Engineer: The target is a MazF family transcriptional regulator from Acidiferrobacter sp. SPIII_3: MGAPAVGAVVLIPFPFSDLSGTKKRPALVLADVGRGDWVCAQITSNPYGDPVAVTLTEGDCVGGSLARTSYIRPGKLFTAHETLFVRVAASVREAILARVRHAVMALVQTGRLPVS

The starting design is a 94-residue minibinder: GISDAELKKIIFRMLREILDAIQKQGFDPEIDKEIRSMIEKAIKAAEDGDYDKVYNILYFLAWFVDDQGPPGSDALARFINDEIDELKDLLDAR

This is the structural model for those sequences.
Amino acid sequence: MGAPAVGAVVLIPFPFSDLSGTKKRPALVLADVGRGDWVCAQITSNPYGDPVAVTLTEGDCVGGSLARTSYIRPGKLFTAHETLFVRVAASVREAILARVRHAVMALVQTGRLPVS
Amino acid sequence: GISDAELKKIIFRMLREILDAIQKQGFDPEIDKEIRSMIEKAIKAAEDGDYDKVYNILYFLAWFVDDQGPPGSDALARFINDEIDELKDLLDAR
């Protein structure tokens, strides 16, 4: 697999509940935090009423394919080592990355969702 | 190695088997429509010889089925992941 980059949509293994294998889930790579670790935001197929979810369409990607409209969740952050990345599925346009960055920064700065 | 024509035949068989499993699962009509759209995209990609795209779409399909499905959808997602692994082995053998 090629080296990860900020703005990549990667597939990450998650165990099935019985630990008999893995299902793969998409995530947006947001930041290089050194030693092969990357801060990522979860991508879901439903926004779940999240006021800060960023809609991601196939048209919002440069290279690769999402297969359907998805939702980047700026409040669902985690760190993953690049050896977990099964593949790079797509890369997002700069405008999408900027929107996600803005949402993440606002959440961390204020400590709460922007909608009451 | 496996020929391009043989690989396409296998992929179409995989997609038919996935469709049959989806029909048995009984997804909500709106979800079923999205699943069929993804499969149509995979068929087109296979026709174009873009097997990386087929592979990519199948991962998203497995994810979507698991995320949106009724109880028991873990088995379908696992089945699709097994098909993906088979496809990877076939592509690696070329």

How does it sit?

Analyst: Every structure and binding change here is computed by a model, and none is measured. Binder helix 3 lays Y59, F60, W63 and F64 across a surface including target L11, P26, S45 and A67. Helix 2 meets target E58 and R68, while helix 4 reaches the target's F16 loop.

Engineer: Take that as the reference, our running best. What about N to Y at position 56 of the binder?

Analyst: N56, in helix 3, hydrogen-bonds to target R87 and the backbone of S65 and A89. The variant is predicted to bind far more weakly. No reliable pose emerges, but tyrosine probably cannot reproduce the small amide's bonds.

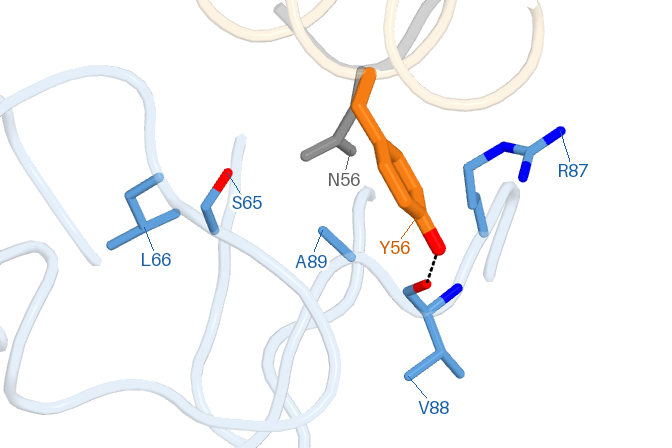
N to Y at position 56, with the old side chain gray, the new orange, and target residues including S65, R87 and A89 blue. Only one of the repeated predictions is pictured each time, with dashes for its possible hydrogen bonds; the text goes by what most predictions agree on, which may be fewer bonds.

Engineer: Y to W at position 59, W to F at 63 and Q to L at 68?

Analyst: Y59 touches target L11, K24 and R87, W63 covers target R25, P26 and I43 through S45, and Q68 bonds to target S45. Predicted binding is essentially unchanged. F63 keeps the same partners, W59 shifts toward target L66, and L68 loses steady contact. Retaining both aromatics may preserve enough packing.

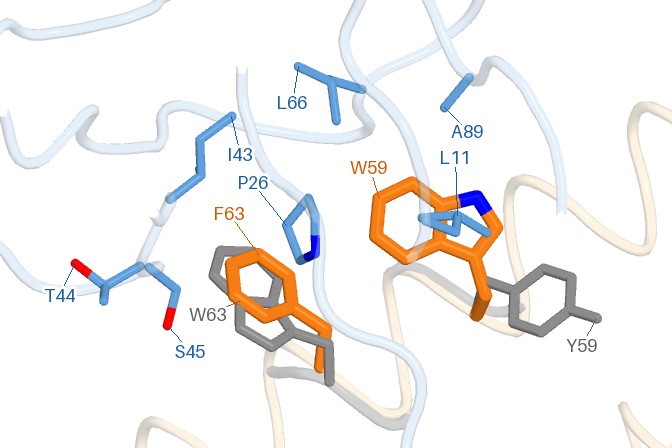
W to F at position 63 and Y to W at 59, near target L11, P26 and S45.

Engineer: E to K at position 34 with R to W at 78?

Analyst: E34 in helix 2 pairs with target R68, and R78 in helix 4 with target D18. This ranks far lower. Its placement is uncertain, plausibly because both salt bridges lose a complementary charge.

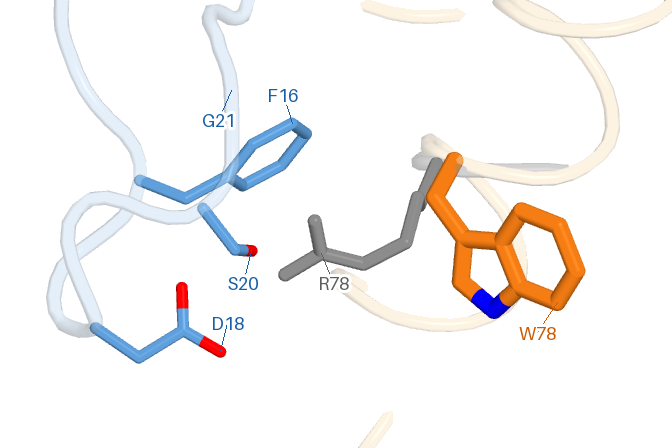
R to W at position 78, overlaid on the reference pose beside target F16, D18 and S20.

Engineer: D to Y at position 52 and F to I at 60?

Analyst: D52 forms a salt bridge with target R87, while F60 rests against target P26, L66, A67 and A89. The pair is expected to hurt. There is no dependable pose, and losing either charge or ring could be responsible.

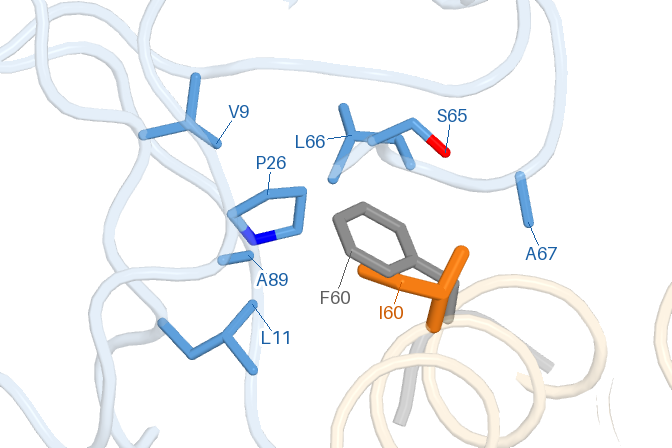
F to I at position 60, among target P26, L66, A67 and A89.

Engineer: I to A at position 57 and N to Y at 81?

Analyst: I57 touches target A67, and N81 in helix 4 only grazes target F16 and T22 through K24. This variant is predicted to bind more tightly and becomes the reference. Y81 lies against target F16 and K23 and bonds to the K24 backbone, while A57 makes little contact. The ring may add useful packing, though neither mutation is isolated.

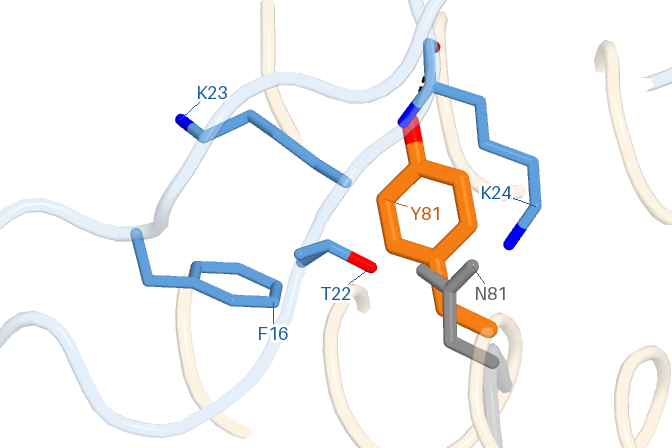
N to Y at position 81, beside target F16, K23 and K24.

Engineer: R to K at position 78?

Analyst: R78 contacts target F16, D18 and S20. The ranking hardly moves. Lysine keeps those contacts, suggesting either long, positive side chain serves.

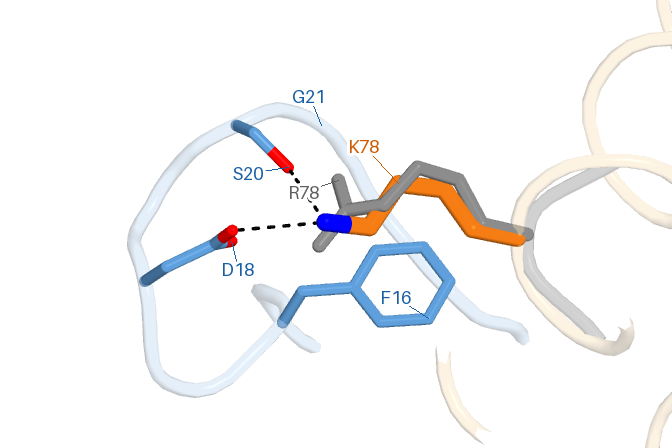
R to K at position 78, near target F16, D18 and S20.

Engineer: K to G at position 41, F to N at 60 and D to L at 85?

Analyst: K41 pairs with target E58, F60 covers target L66 and A67, and D85 pairs with target K24. Predicted binding is far worse. No pose is convincing, perhaps because two salt bridges and a hydrophobic ring go together.

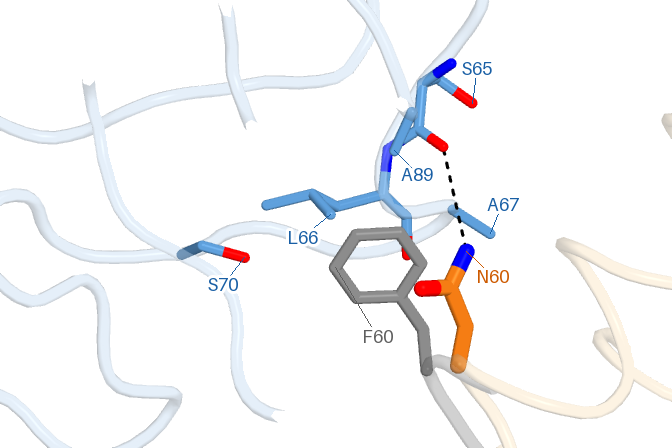
F to N at position 60, facing target L66 and A67.

Engineer: N to W at position 56?

Analyst: N56 bonds to target S65, R87 and A89. The mutation is expected to hurt. Tryptophan presses against these and target L11 and V88, but that packing apparently cannot replace the hydrogen bonds.

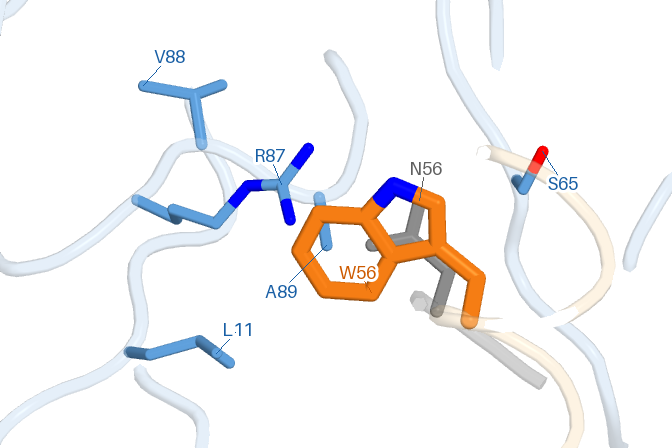
N to W at position 56, among target L11, S65, R87 and A89.

Engineer: D to E at position 67?

Analyst: D67, in helix 3, hydrogen-bonds to target S45 and Y48. The variant is predicted to bind better and is carried forward. E67 keeps the S45 bonds and reaches target T44, while binder Y59 and F60 regain packing. The extra methylene may let the helix settle better, although some contacts disappear.

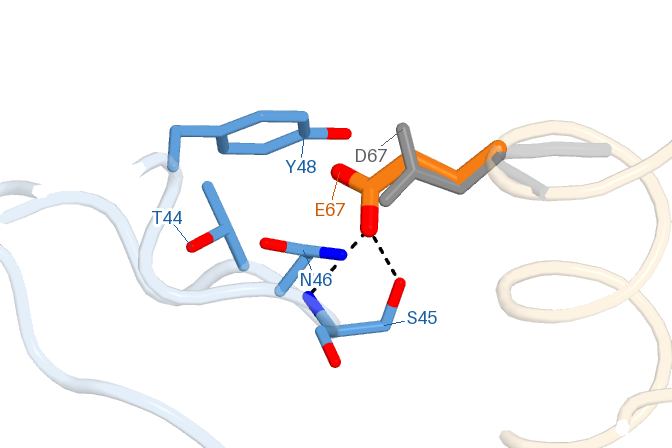
D to E at position 67, beside target T44, S45 and Y48.

Engineer: Y to L at position 55, F to Y at 60 and W to F at 63?

Analyst: Y55 leans on target R87, F60 on target P26, L66, A67 and A89, and W63 on the patch around target P26 and T44. This ranks higher, making it the reference. L55 and F63 keep most partners, while Y60 shifts toward target S45 and R68 and hydrogen-bonds to S70. Its hydroxyl may contribute, but the credit cannot be divided.

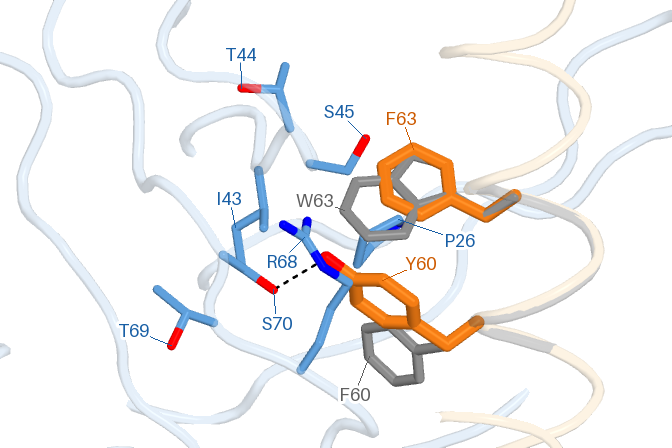
F to Y at position 60 and W to F at 63, near target P26, S45 and S70.

Engineer: Y to K at position 59 and Y to L at 81?

Analyst: Both rings touch target K24, with Y59 also against target L11 and R87, and Y81 against target F16 and K23. The variant is predicted to bind much more weakly. Its pose is unresolved, though lysine could repel these positive neighbours, and leucine's side chain cannot hydrogen-bond.

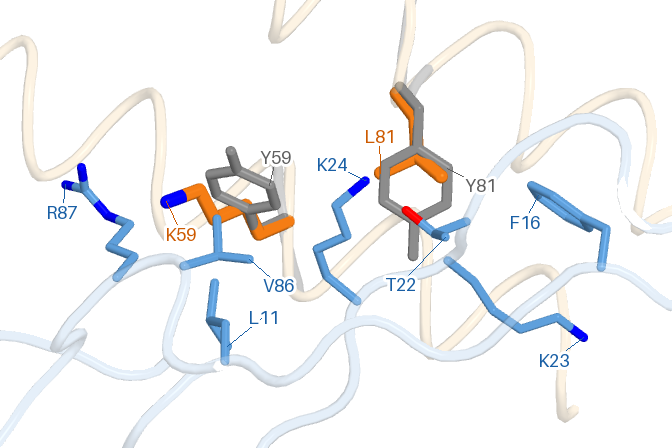
Y to L at position 81 and Y to K at 59, overlaid on the reference pose near target F16, K24 and R87.

Engineer: M to I at position 38, I to Y at 43 and Q to E at 68?

Analyst: M38 touches target A67 and R68, binder I43 has no steady target partner, and Q68 bonds to target S45. It ranks about level with the reference. I38 still meets target A67, E68 still bonds to target S45, and Y43 stays unengaged, which may explain the tolerance.

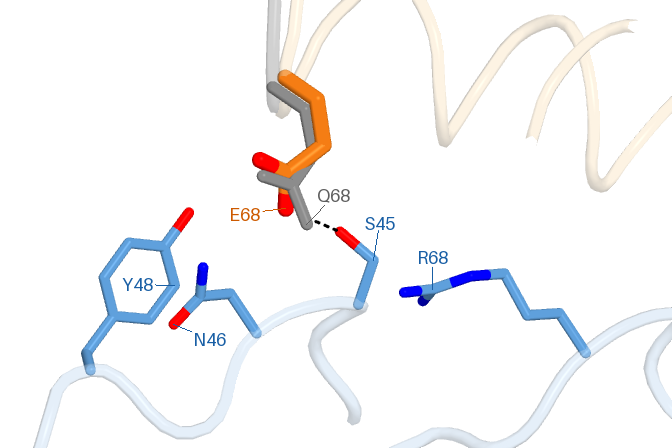
Q to E at position 68, near target S45, N46 and Y48.

Engineer: And R to K at position 78 on this reference?

Analyst: R78 still meets target F16, D18 and S20. Predicted binding again holds steady, so arginine stays. Lysine reproduces the packing, salt bridge and hydrogen bond.

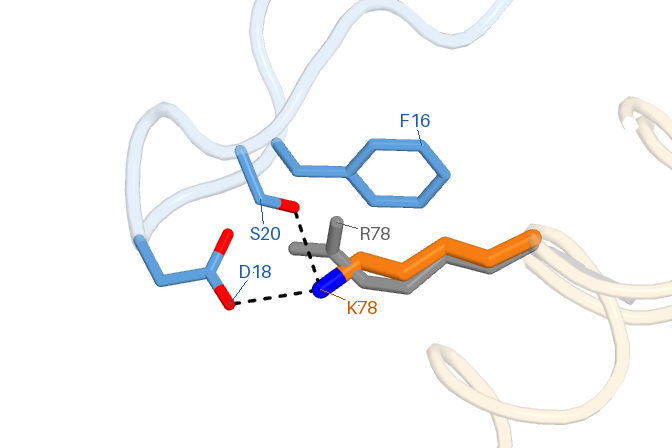
R to K at position 78, beside target F16, D18 and S20.

Engineer: L to M at position 55, Y to N at 59 and E to L at 67?

Analyst: L55 and Y59 both touch target R87, and E67 bonds to target S45 and Y48. These mutations are expected to hurt greatly. Without a trustworthy pose, lost ring packing and hydrogen bonds are only possible causes.

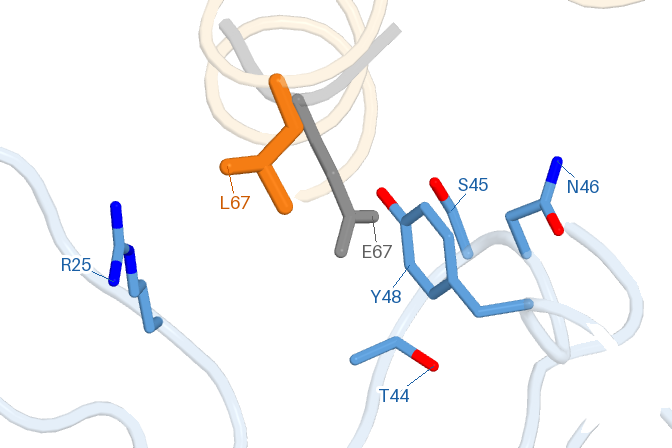
E to L at position 67, overlaid on the reference pose by target T44, S45 and Y48.

Engineer: D to G at position 52, F to M at 63 and R to V at 78?

Analyst: D52 and R78 pair with target R87 and D18 respectively, and F63 covers the target's P26 patch. This ranks far lower. The binder cannot be placed reliably, possibly because it sheds both charges and a central ring.

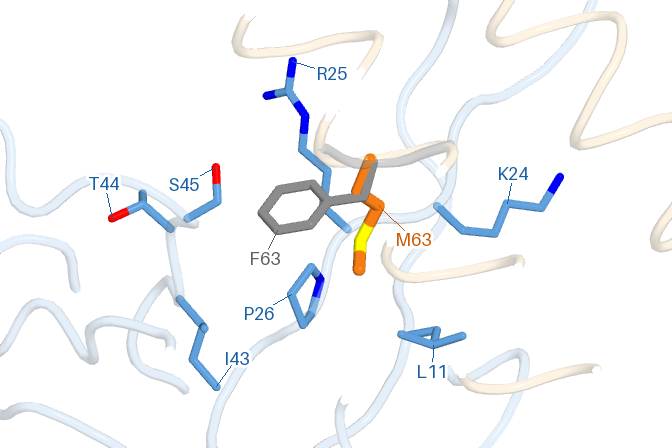
F to M at position 63, overlaid on the reference pose near target R25, P26 and T44.

Engineer: D to E at position 52, Y to E at 60 and Y to M at 81?

Analyst: D52 pairs with target R87, Y60 bonds to target S70, and Y81 spans target F16, K23 and K24. The variant is predicted to bind far worse. E52 keeps its bridge, but E60 covers less despite new backbone bonds, and M81 touches only target K24. Lost aromatic packing is a likely cause.

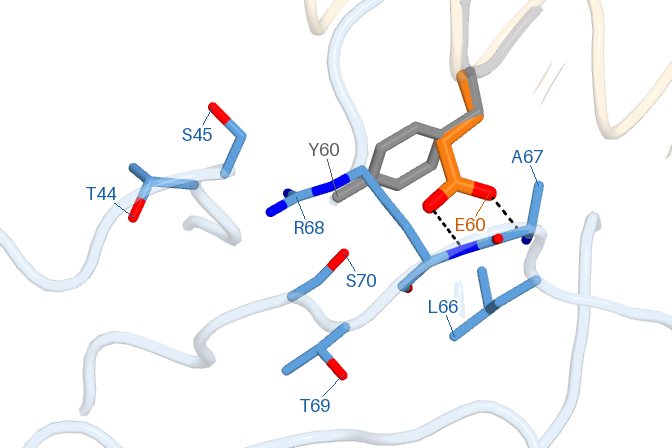
Y to E at position 60, among target L66, A67, R68 and S70.

Engineer: M to R at position 38 and F to T at 64?

Analyst: Both lie against target R68, with M38 also on target A67 and F64 on target S45. Expected binding is much weaker. No clear pose results. Arginine might repel target R68, and threonine offers less surface.

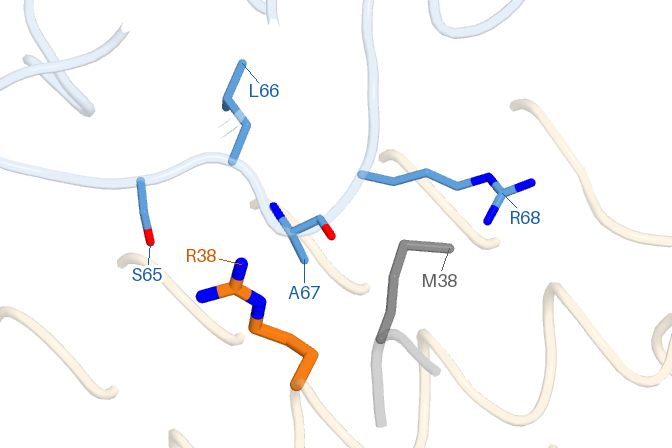
M to R at position 38, near target A67 and R68.

Engineer: N to G at position 56?

Analyst: N56 retains its bonds to target S65, R87 and A89 in the reference. The variant ranks lower. Glycine only brushes target R87, so the missing bonds probably matter, and it may also loosen the helix.

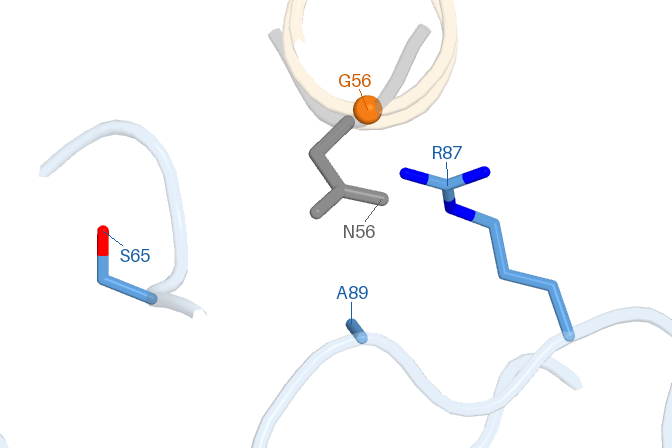
N to G at position 56, facing target S65, R87 and A89.

Engineer: K to L at position 41 with N to P at 56?

Analyst: K41 holds target E58 and the A67 backbone, and N56 makes the bonds just described. This is predicted to bind far more weakly. Both replacements scarcely reach the target, and binder D52 loses its salt bridge. Proline may also distort helix 3.

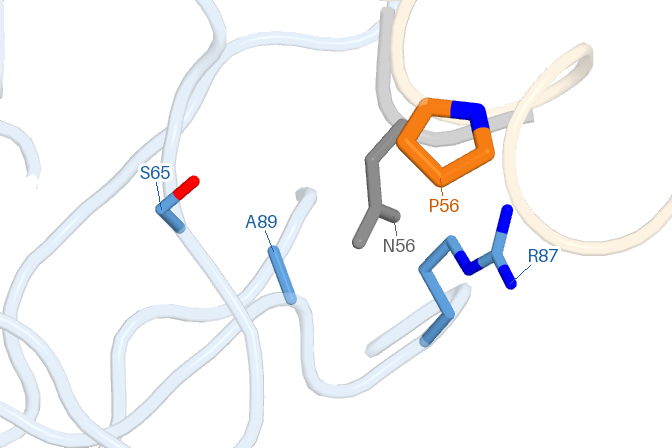
N to P at position 56, beside target S65, R87 and A89.

Engineer: Which design is best overall?

Analyst: The current reference, which ranks far above the start and has a confidently predicted interface: GISDAELKKIIFRMLREILDAIQKQGFDPEIDKEIRSMIEKAIKAAEDGDYDKVLNALYYLAFFVDEQGPPGSDALARFIYDEIDELKDLLDAR

It carries Y to L at position 55, I to A at 57, F to Y at 60, W to F at 63, D to E at 67 and N to Y at 81.

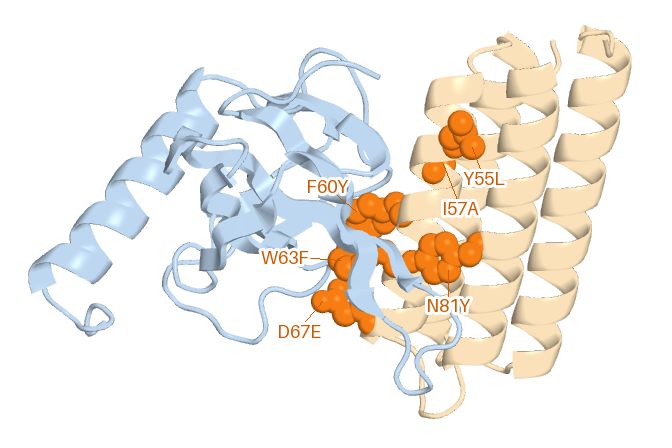
The final complex, with the target pale blue, the binder pale orange and the changed side chains as orange spheres.

Engineer: What does this target want from a binder?

Analyst: The predictions favor aromatics at binder positions 59, 60, 63, 64 and 81, with tyrosines at 60 and 81 adding hydrogen bonds, though that evidence comes from combined mutations. Single mutations favor asparagine at 56, bonding around target S65 and A89, and glutamate over aspartate at 67, against target T44 and S45.

They also appear to favor complementary charges: acids at binder 34 and 52, lysine at 41, and arginine or lysine at 78. They argue against bulky rings, glycine or proline at 56, stripping the aromatic face, and placing positive charges beside target K24, R68 or R87.